A nanobody against a FabZ family dehydratase

The surface covered by this nanobody was mostly β-strand, a mix of aromatic and charged side chains with a loop at its edge. It belonged to a 3-hydroxyacyl-ACP dehydratase of the FabZ family from Lachnospira multipara. Every structure and binding change I describe was predicted by a computational model, and none was observed in an experiment.

Here is the target: MKKNEDGFLYLNKEDIYEYLKNRPPLLMINEAYVKPGEIATSKRVLKEDEWFFKCHFPGNPMMPGVLQQEALFNTAALAIKTIDGNKDKTTNISAISKVKYRRHILPNEEIYIKTYVEKFRRGLGFMKGEIYVATELCMDAEFILVVLDDVISL

And here is the starting nanobody: QVQLQESGGGLVQAGGSLRLSCAASGTTFKGAVSGWYRQAPGKQREWVAGIFDDPMTSYADFVKGRFTISRDNAKNTVFLQMNSLKPEDTAVYYCNRYEKIGGEYIYPWGKGTQVTVSS

This is the structural model for those sequences.
């Protein structure tokens, strides 16, 4: 992993596989920039032949809102699991709130996923996430990421 | 009040280069999702390039490899370096920054800067 001038680590697909147990087809990201404990971002081109466009919906394809949420969760987990000592810990999402879907996300569009840690305390990550196409906000949410290993030991 | 000011346009021969600047007041580019769009006469405005938290950038297919977007946080300015310009790049170029005002997201637009590429 290489660190840039602004302190972001770059993670390729192989690096992501080392940190996340998620795999295709439910792994929604294949690269990320991460400031451990602060922010994680990713981008991805949604190909016309993605499996979810075939069923959501035939003749009118768009990215399912639940897969937009999953993309936020994959990305946010990297912000937490890249903290020293967290690589092998188990993370779950315990709640999601204030979800707003503002624009459909369509085939052949590139999504930019931004997630950031507002507060991380006692194994609970209070997270915000946003998804953009170009400069247009398509979706945003708040959610709680739980590091199970830390909460159980309390 | 948020204002965006584009500059650096002009007339250039095909194959030439221009560097566009977008200065912001009333808001900041640091940590913001921002980018460049263009609009040729009689056409819809189309996205050209975007910049996010460094070094995450993105480009439309028609300019990939020729244009470079960058940001100078100290000057609160976003740049578009345009190389190998073609007559089809002729358009008014606008910068854009996604902005949240009063709990709503808005897209403030600048006045634009004209780029004209002659053959």
């Amino acid at each position: 992993m290489k660190k840039n001038e602004d302190g972001f680590l770059y993670l390729n697909k192989e690096d992501i596989y080392e940190y996340l147990k998620n795999r295709p087809p439910l792994l929604m990201i294949n690269e990320a920039y991460v400031k451990p404990g602060e922010i994680a971002t990713s981008k991805r081109v949604l190909k016309e032949d993605e499996w979810f466009f075939k069923c959501h919906f035939p003749g009118n394809p768009m990215m399912p809102g639940v897969l937009q949420q999953e993309a936020l969760f994959n990305t946010a987990a990297l912000a937490i699991k890249t903290i020293d000592g967290n690589k092998d810990k188990t993370t779950n999402i315990s709640a999601i709130s204030k979800v707003k879907y503002r624009r459909h996300i369509l085939p052949n569009e590139e999504i930019y996923i931004k997630t950031y840690v507002e507060k991380f305390r006692r194994g609970l990550g209070f997270m915000k996430g946003e998804i953009y196409v170009a400069t247009e906000l398509c979706m945003d949410a708040e959610f709680i990421l739980v590091v199970l290993d830390d909460v159980i030991s309390l | 009040q948020v204002q965006l000011q584009e500059s650096g346009g002009g007339l250039v021969q095909a194959g030439g280069s221009l560097r566009l600047s977008c200065a912001a007041s009333g808001t900041t580019f640091k940590g913001a999702v921002s980018g460049w769009y263009r609009q040729a006469p009689g056409k819809q405005r189309e996205w050209v390039a975007g910049i996010f938290d460094d070094p995450m950038t993105s480009y439309a297919d028609f300019v990939k490899g020729r244009f470079t977007i960058s940001r100078d946080n100290a000057k609160n300015t976003v740049f578009l370096q345009m190389n190998s310009l073609k007559p089809e790049d002729t358009a008014v170029y606008y910068c854009n920054r996604y902005e949240k005002i009063g709990g709503e997201y808005i897209y403030p637009w600048g006045k634009g800067t004209q780029v004209t590429v002659s053959s």

I number each chain sequentially, without an antibody numbering scheme. At the outset, CDR2 lay across the target's Y33, Y112 and K114, while CDR3 reached its Y132, E136 and L137. The framework met the target's loop at A134 and T135. Each mutant was built on the running best and compared with it.

Mutant 1. With G35L+S58D, the binder was expected to bind far less tightly. G35 in CDR1 had grazed the target's T135, and S58 in CDR2 had hydrogen-bonded to its E110. The mutant had no reliable docked position. Leucine may have crowded the interface, or aspartate may have repelled E110, but we cannot separate the two.

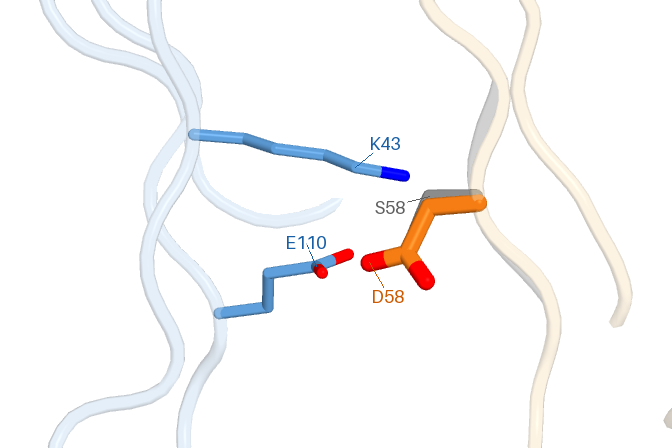
S58D laid onto the earlier design's pose near the target's K43 and E110, with the old side chain gray, the new one orange and target residues blue. These views use one predicted model apiece and draw its polar contacts as dashes; the text counts only contacts that most of the models share.

Mutant 2. Swapping in P55I left an about equally good binder, by prediction. This CDR2 proline had rested against the target's Y33, and isoleucine did likewise, suggesting that the proline ring itself was not essential.

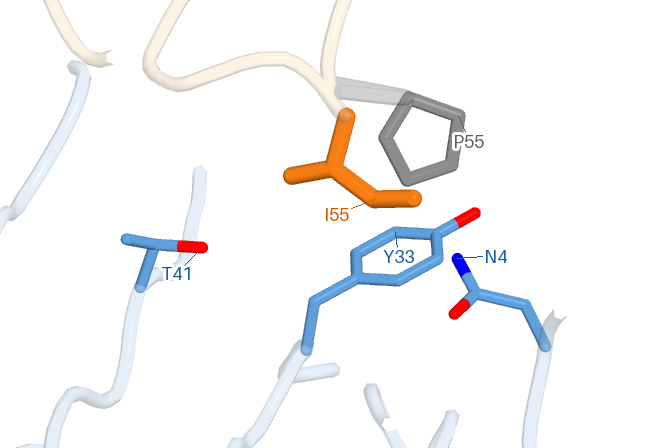
P55I with the target's N4, Y33 and T41.

Mutant 3. When F52L+Y107N was introduced, the modelled complex was about as tight as before. In CDR2, leucine took over phenylalanine's packing against the target's Y112, which the binder's S58 now also touched. In CDR3, Y107 had leaned on the target's E136 and hydrogen-bonded to its backbone, whereas asparagine only brushed T135. Apparently neither aromatic ring was indispensable.

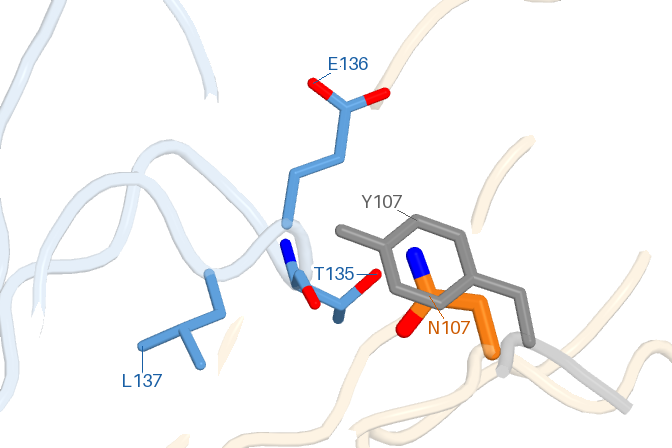
Y107N with the target's T135, E136 and L137.

Mutant 4. For the S58N+N96L variant, the predicted strength of binding shrank. The binder's S58 had hydrogen-bonded to the target's E110, and N96 in CDR3 to its T135. The model could not place this mutant with confidence. Leucine cannot make that side-chain bond, and asparagine is bulkier than serine, so either could have been responsible.

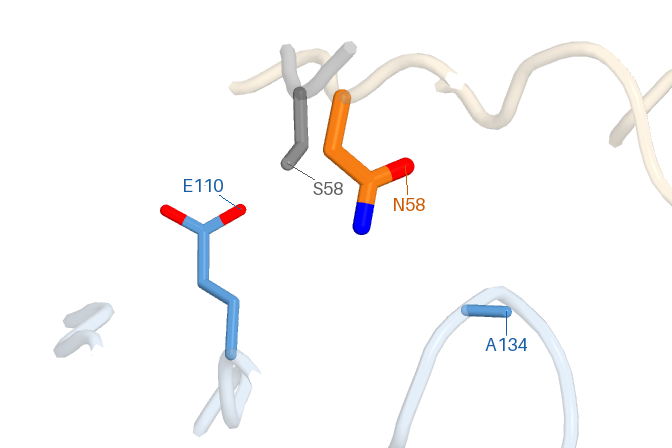
S58N with the target's E110 and A134.

Mutant 5. Against the running best, P55A lost on predicted affinity. Proline had packed against the target's Y33, and with alanine no convincing pose emerged. Since isoleucine had been tolerated, I infer that this position needed more nonpolar surface than a methyl group offers.

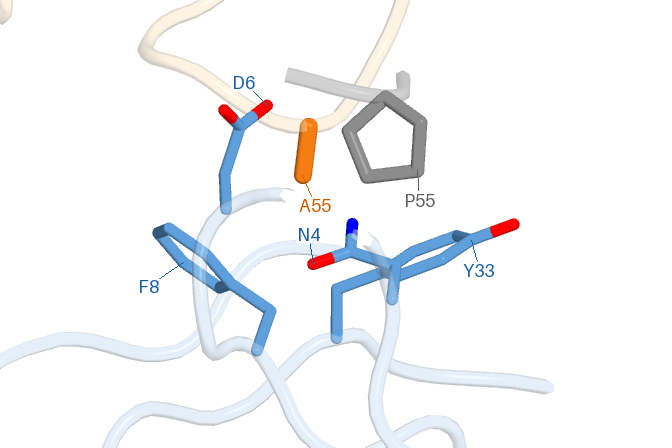
P55A with the target's N4, D6, F8 and Y33.

Mutant 6. Relative to the running best, P55Y+Y107R seemed to leave modelled complex formation about the same. Tyrosine kept the contact with the target's Y33, added F8, and hydrogen-bonded to N4 and D6. Arginine gave up Y107's contacts and found no lasting partner. The pose shifted, bringing the binder's F52 onto the target's Y132, while Y37 and N96 each lost a hydrogen bond to the target's T135. Gains and losses may have cancelled.

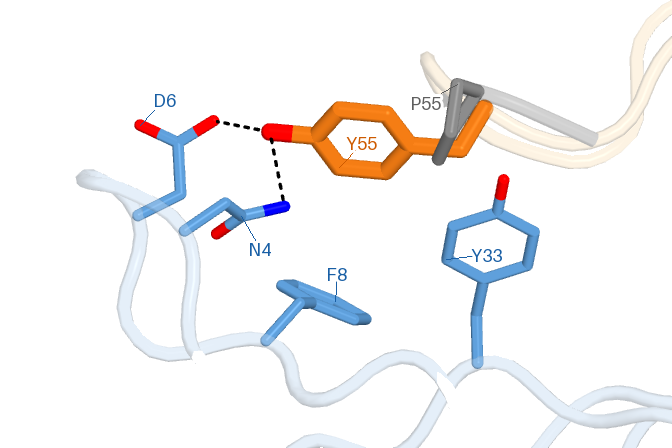
P55Y with the target's N4, D6, F8 and Y33.

Mutant 7. With Y105L, the binder was expected to bind about as tightly. At this CDR3 position, both side chains lay against the target's R102 and L137, so an aliphatic surface apparently sufficed. The starting design was still the running best.

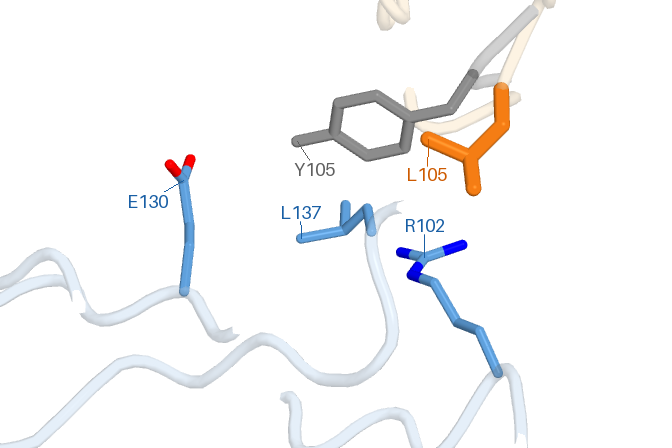
Y105L with the target's R102, E130 and L137.

Mutant 8. Swapping in Y98V gave a stronger predicted binder, and it became the running best. This CDR3 tyrosine had touched the target's Y132 and L137. Valine kept Y132 and exchanged L137 for T135. The binder's Y105 gained a hydrogen bond to the target's E130, although K100 came near the target's similarly charged K128. Perhaps the smaller side chain let the loop settle more comfortably.

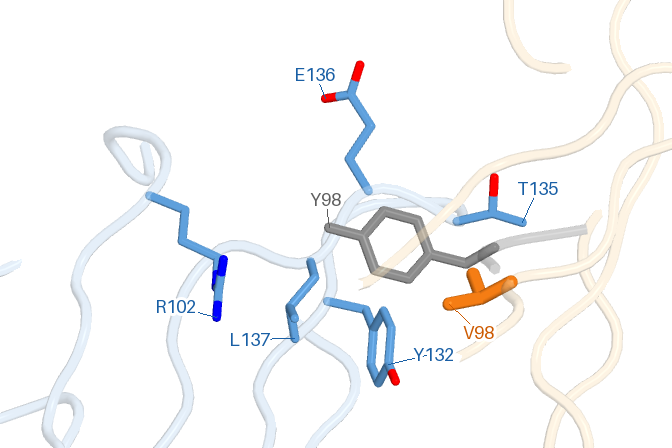
Y98V with the target's R102, Y132, T135, E136 and L137.

Mutant 9. When Y107K was introduced, the computed complex was little different. The binder's Y107 had by now been packing against the target's T135 and E136 and hydrogen-bonding to the backbone of L137. Lysine kept T135 and formed a salt bridge with E136, apparently an even trade. Tyrosine stayed.

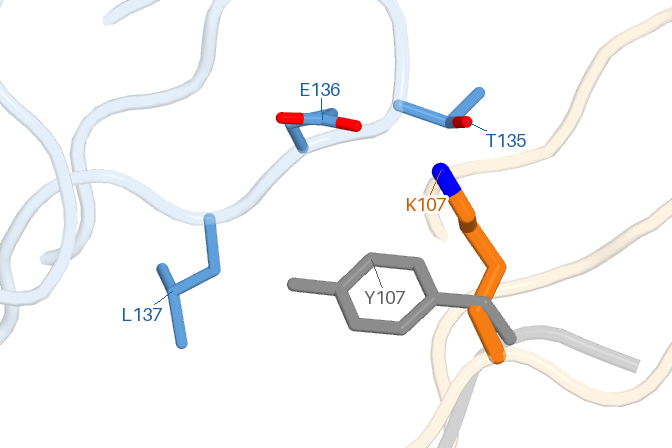
Y107K with the target's T135, E136 and L137.

Mutant 10. For the D53L variant, the predicted strength of binding persisted. This CDR2 aspartate had touched the target's I39 and formed a salt bridge with K114. Leucine instead nestled against F8, I39 and T41, and its backbone hydrogen-bonded to Y112. Nonpolar packing seemed able to stand in for the charge pair, but the mutation was not kept.

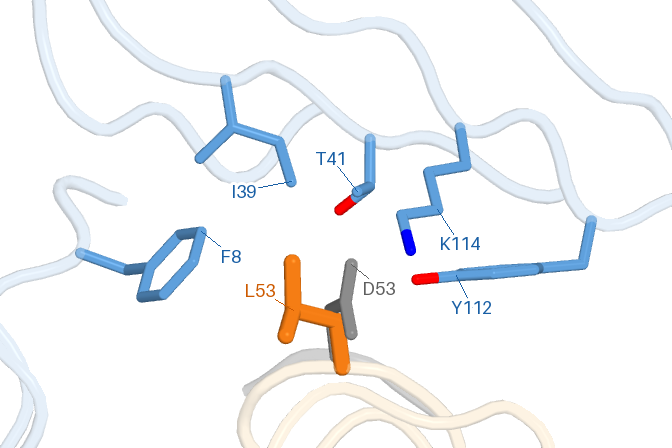
D53L with the target's F8, I39, T41, Y112 and K114.

Mutant 11. Against the running best, G31P won on predicted affinity by a wide margin and was carried forward. The backbone of this CDR1 glycine had hydrogen-bonded to the target's K114. Proline made no persistent contact, and the binder's Y107 lost its contacts too. So the contacts did not explain the gain. Replacing a flexible glycine may have steadied the loop, but that is conjecture.

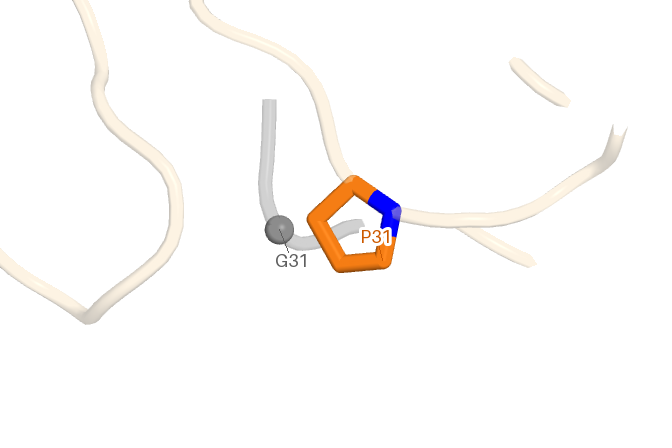
G31P, with no target residue close enough to be drawn.

Mutant 12. Relative to the running best, M56I seemed to leave modelled complex formation essentially unaffected. This CDR2 methionine had spanned the target's Y33, S42, K43 and Y112. Isoleucine retained all but S42, while the binder's D54 slipped off the target's T41. Either hydrophobic side chain appeared to suit the spot, and methionine remained.

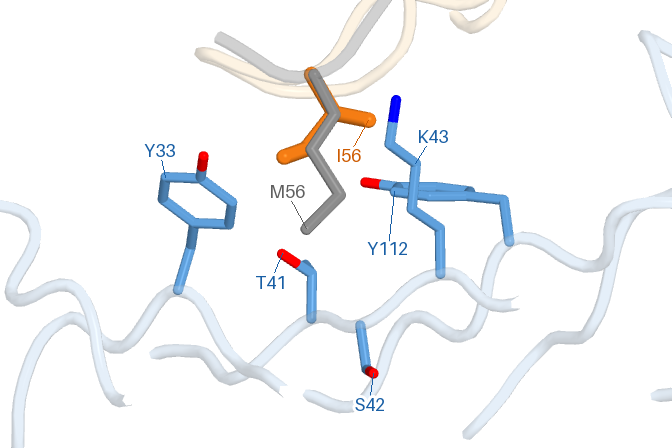
M56I with the target's Y33, T41, S42, K43 and Y112.

Mutant 13. With S58G, the binder was expected to bind more tightly, making this the running best. Glycine gave up serine's hydrogen bond to the target's E110 and barely reached Y112. Around it, the binder's W47 gained packing against the target's Y112, and F52 gained packing against Y132 and a backbone hydrogen bond to K114. The binder's D53 lost its salt bridge, and D54 left the target's F8. Removing the side chain probably let the aromatic residues seat better. That would fit the losses seen with the larger aspartate and asparagine, though each came with a second mutation.

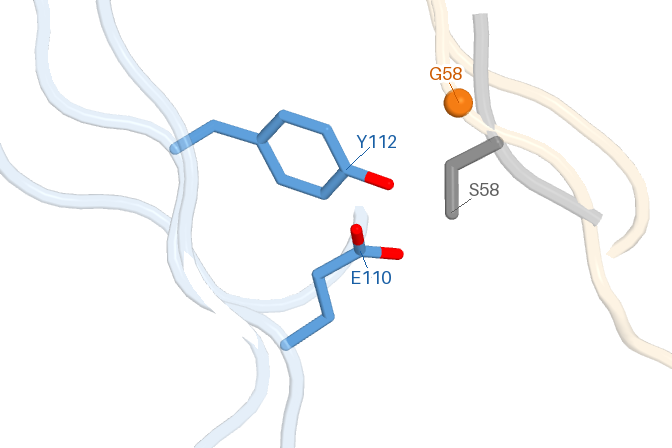
S58G with the target's E110 and Y112.

Mutant 14. Swapping in D53E+Y59M left a binder of about equal predicted strength, and the pair was dropped. The binder's D53 had been touching the target's F8 and hydrogen-bonding to T41. The longer glutamate lost that bond, kept the packing, added I39 and restored the salt bridge with K114. In CDR2, methionine at 59 only skimmed the target's Y112, as tyrosine had. Again, the charge pair brought no evident advantage.

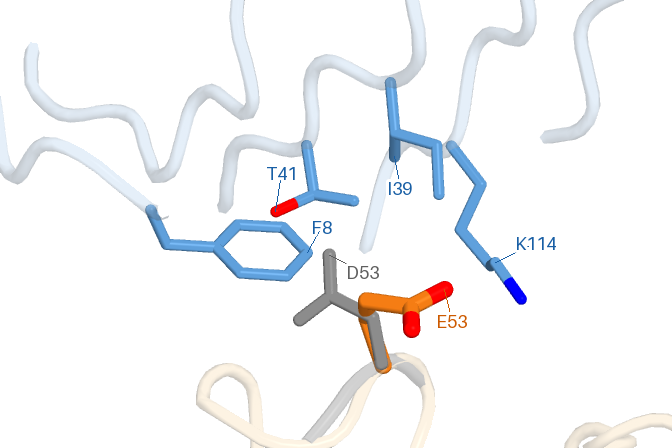
D53E with the target's F8, I39, T41 and K114.

Mutant 15. When P31H+D53S was introduced, the predicted complex was tighter, and both mutations were kept. Where proline had lacked a partner, histidine packed against the target's I39 and Y116 and made a backbone hydrogen bond to K114. Serine preserved aspartate's contacts with F8 and T41, hydrogen bond included. The binder's F29 also reached the target's Y116, and K30 formed a salt bridge with E38, while V98 left T135. The wider CDR1 contact is a plausible explanation, but neither mutation was tested alone.

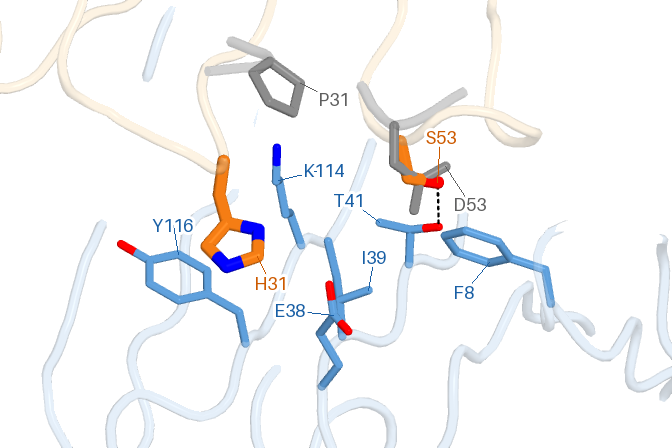
P31H and D53S with the target's F8, E38, I39, T41, K114 and Y116.

That was the best design overall. It carried G31H+D53S+S58G+Y98V, had a confidently modelled interface, and was predicted to bind far better than the start.

Here is its sequence: QVQLQESGGGLVQAGGSLRLSCAASGTTFKHAVSGWYRQAPGKQREWVAGIFSDPMTGYADFVKGRFTISRDNAKNTVFLQMNSLKPEDTAVYYCNRVEKIGGEYIYPWGKGTQVTVSS

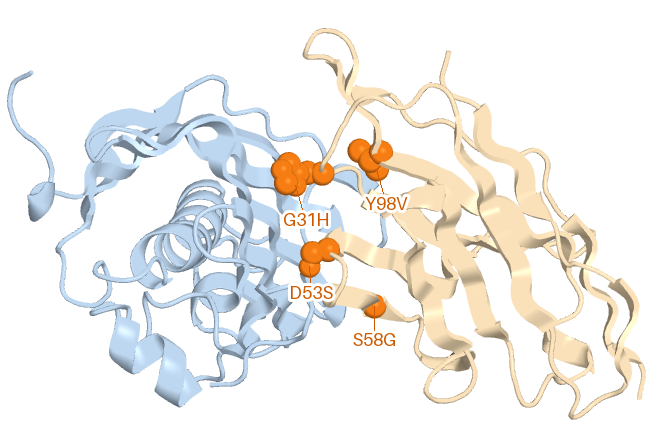
The whole final complex, with the target pale blue, the binder pale orange and the side chains that differ from the start as orange spheres.

So what did this target want? The predictions favored nonpolar cover for its tyrosines: the binder's P55 and M56 on Y33, W47 and F52 on Y112, and V33, F52 and V98 on Y132. The binder's Y37 and N96 supplied hydrogen bonds to the target's T135, and Y105 to its E130. Small side chains were preferred at binder positions 58 and 98, namely glycine and valine. At 31, proline beat glycine, and histidine paired with serine at 53 did better still, with CDR1 reaching the target's E38, I39 and Y116. Binder positions 53 and 107 were permissive, and salt bridges there offered no clear predicted gain. The predictions argued against alanine at 55 and, less certainly because the mutations came in pairs, against enlarging 35 or 58 or making 96 nonpolar.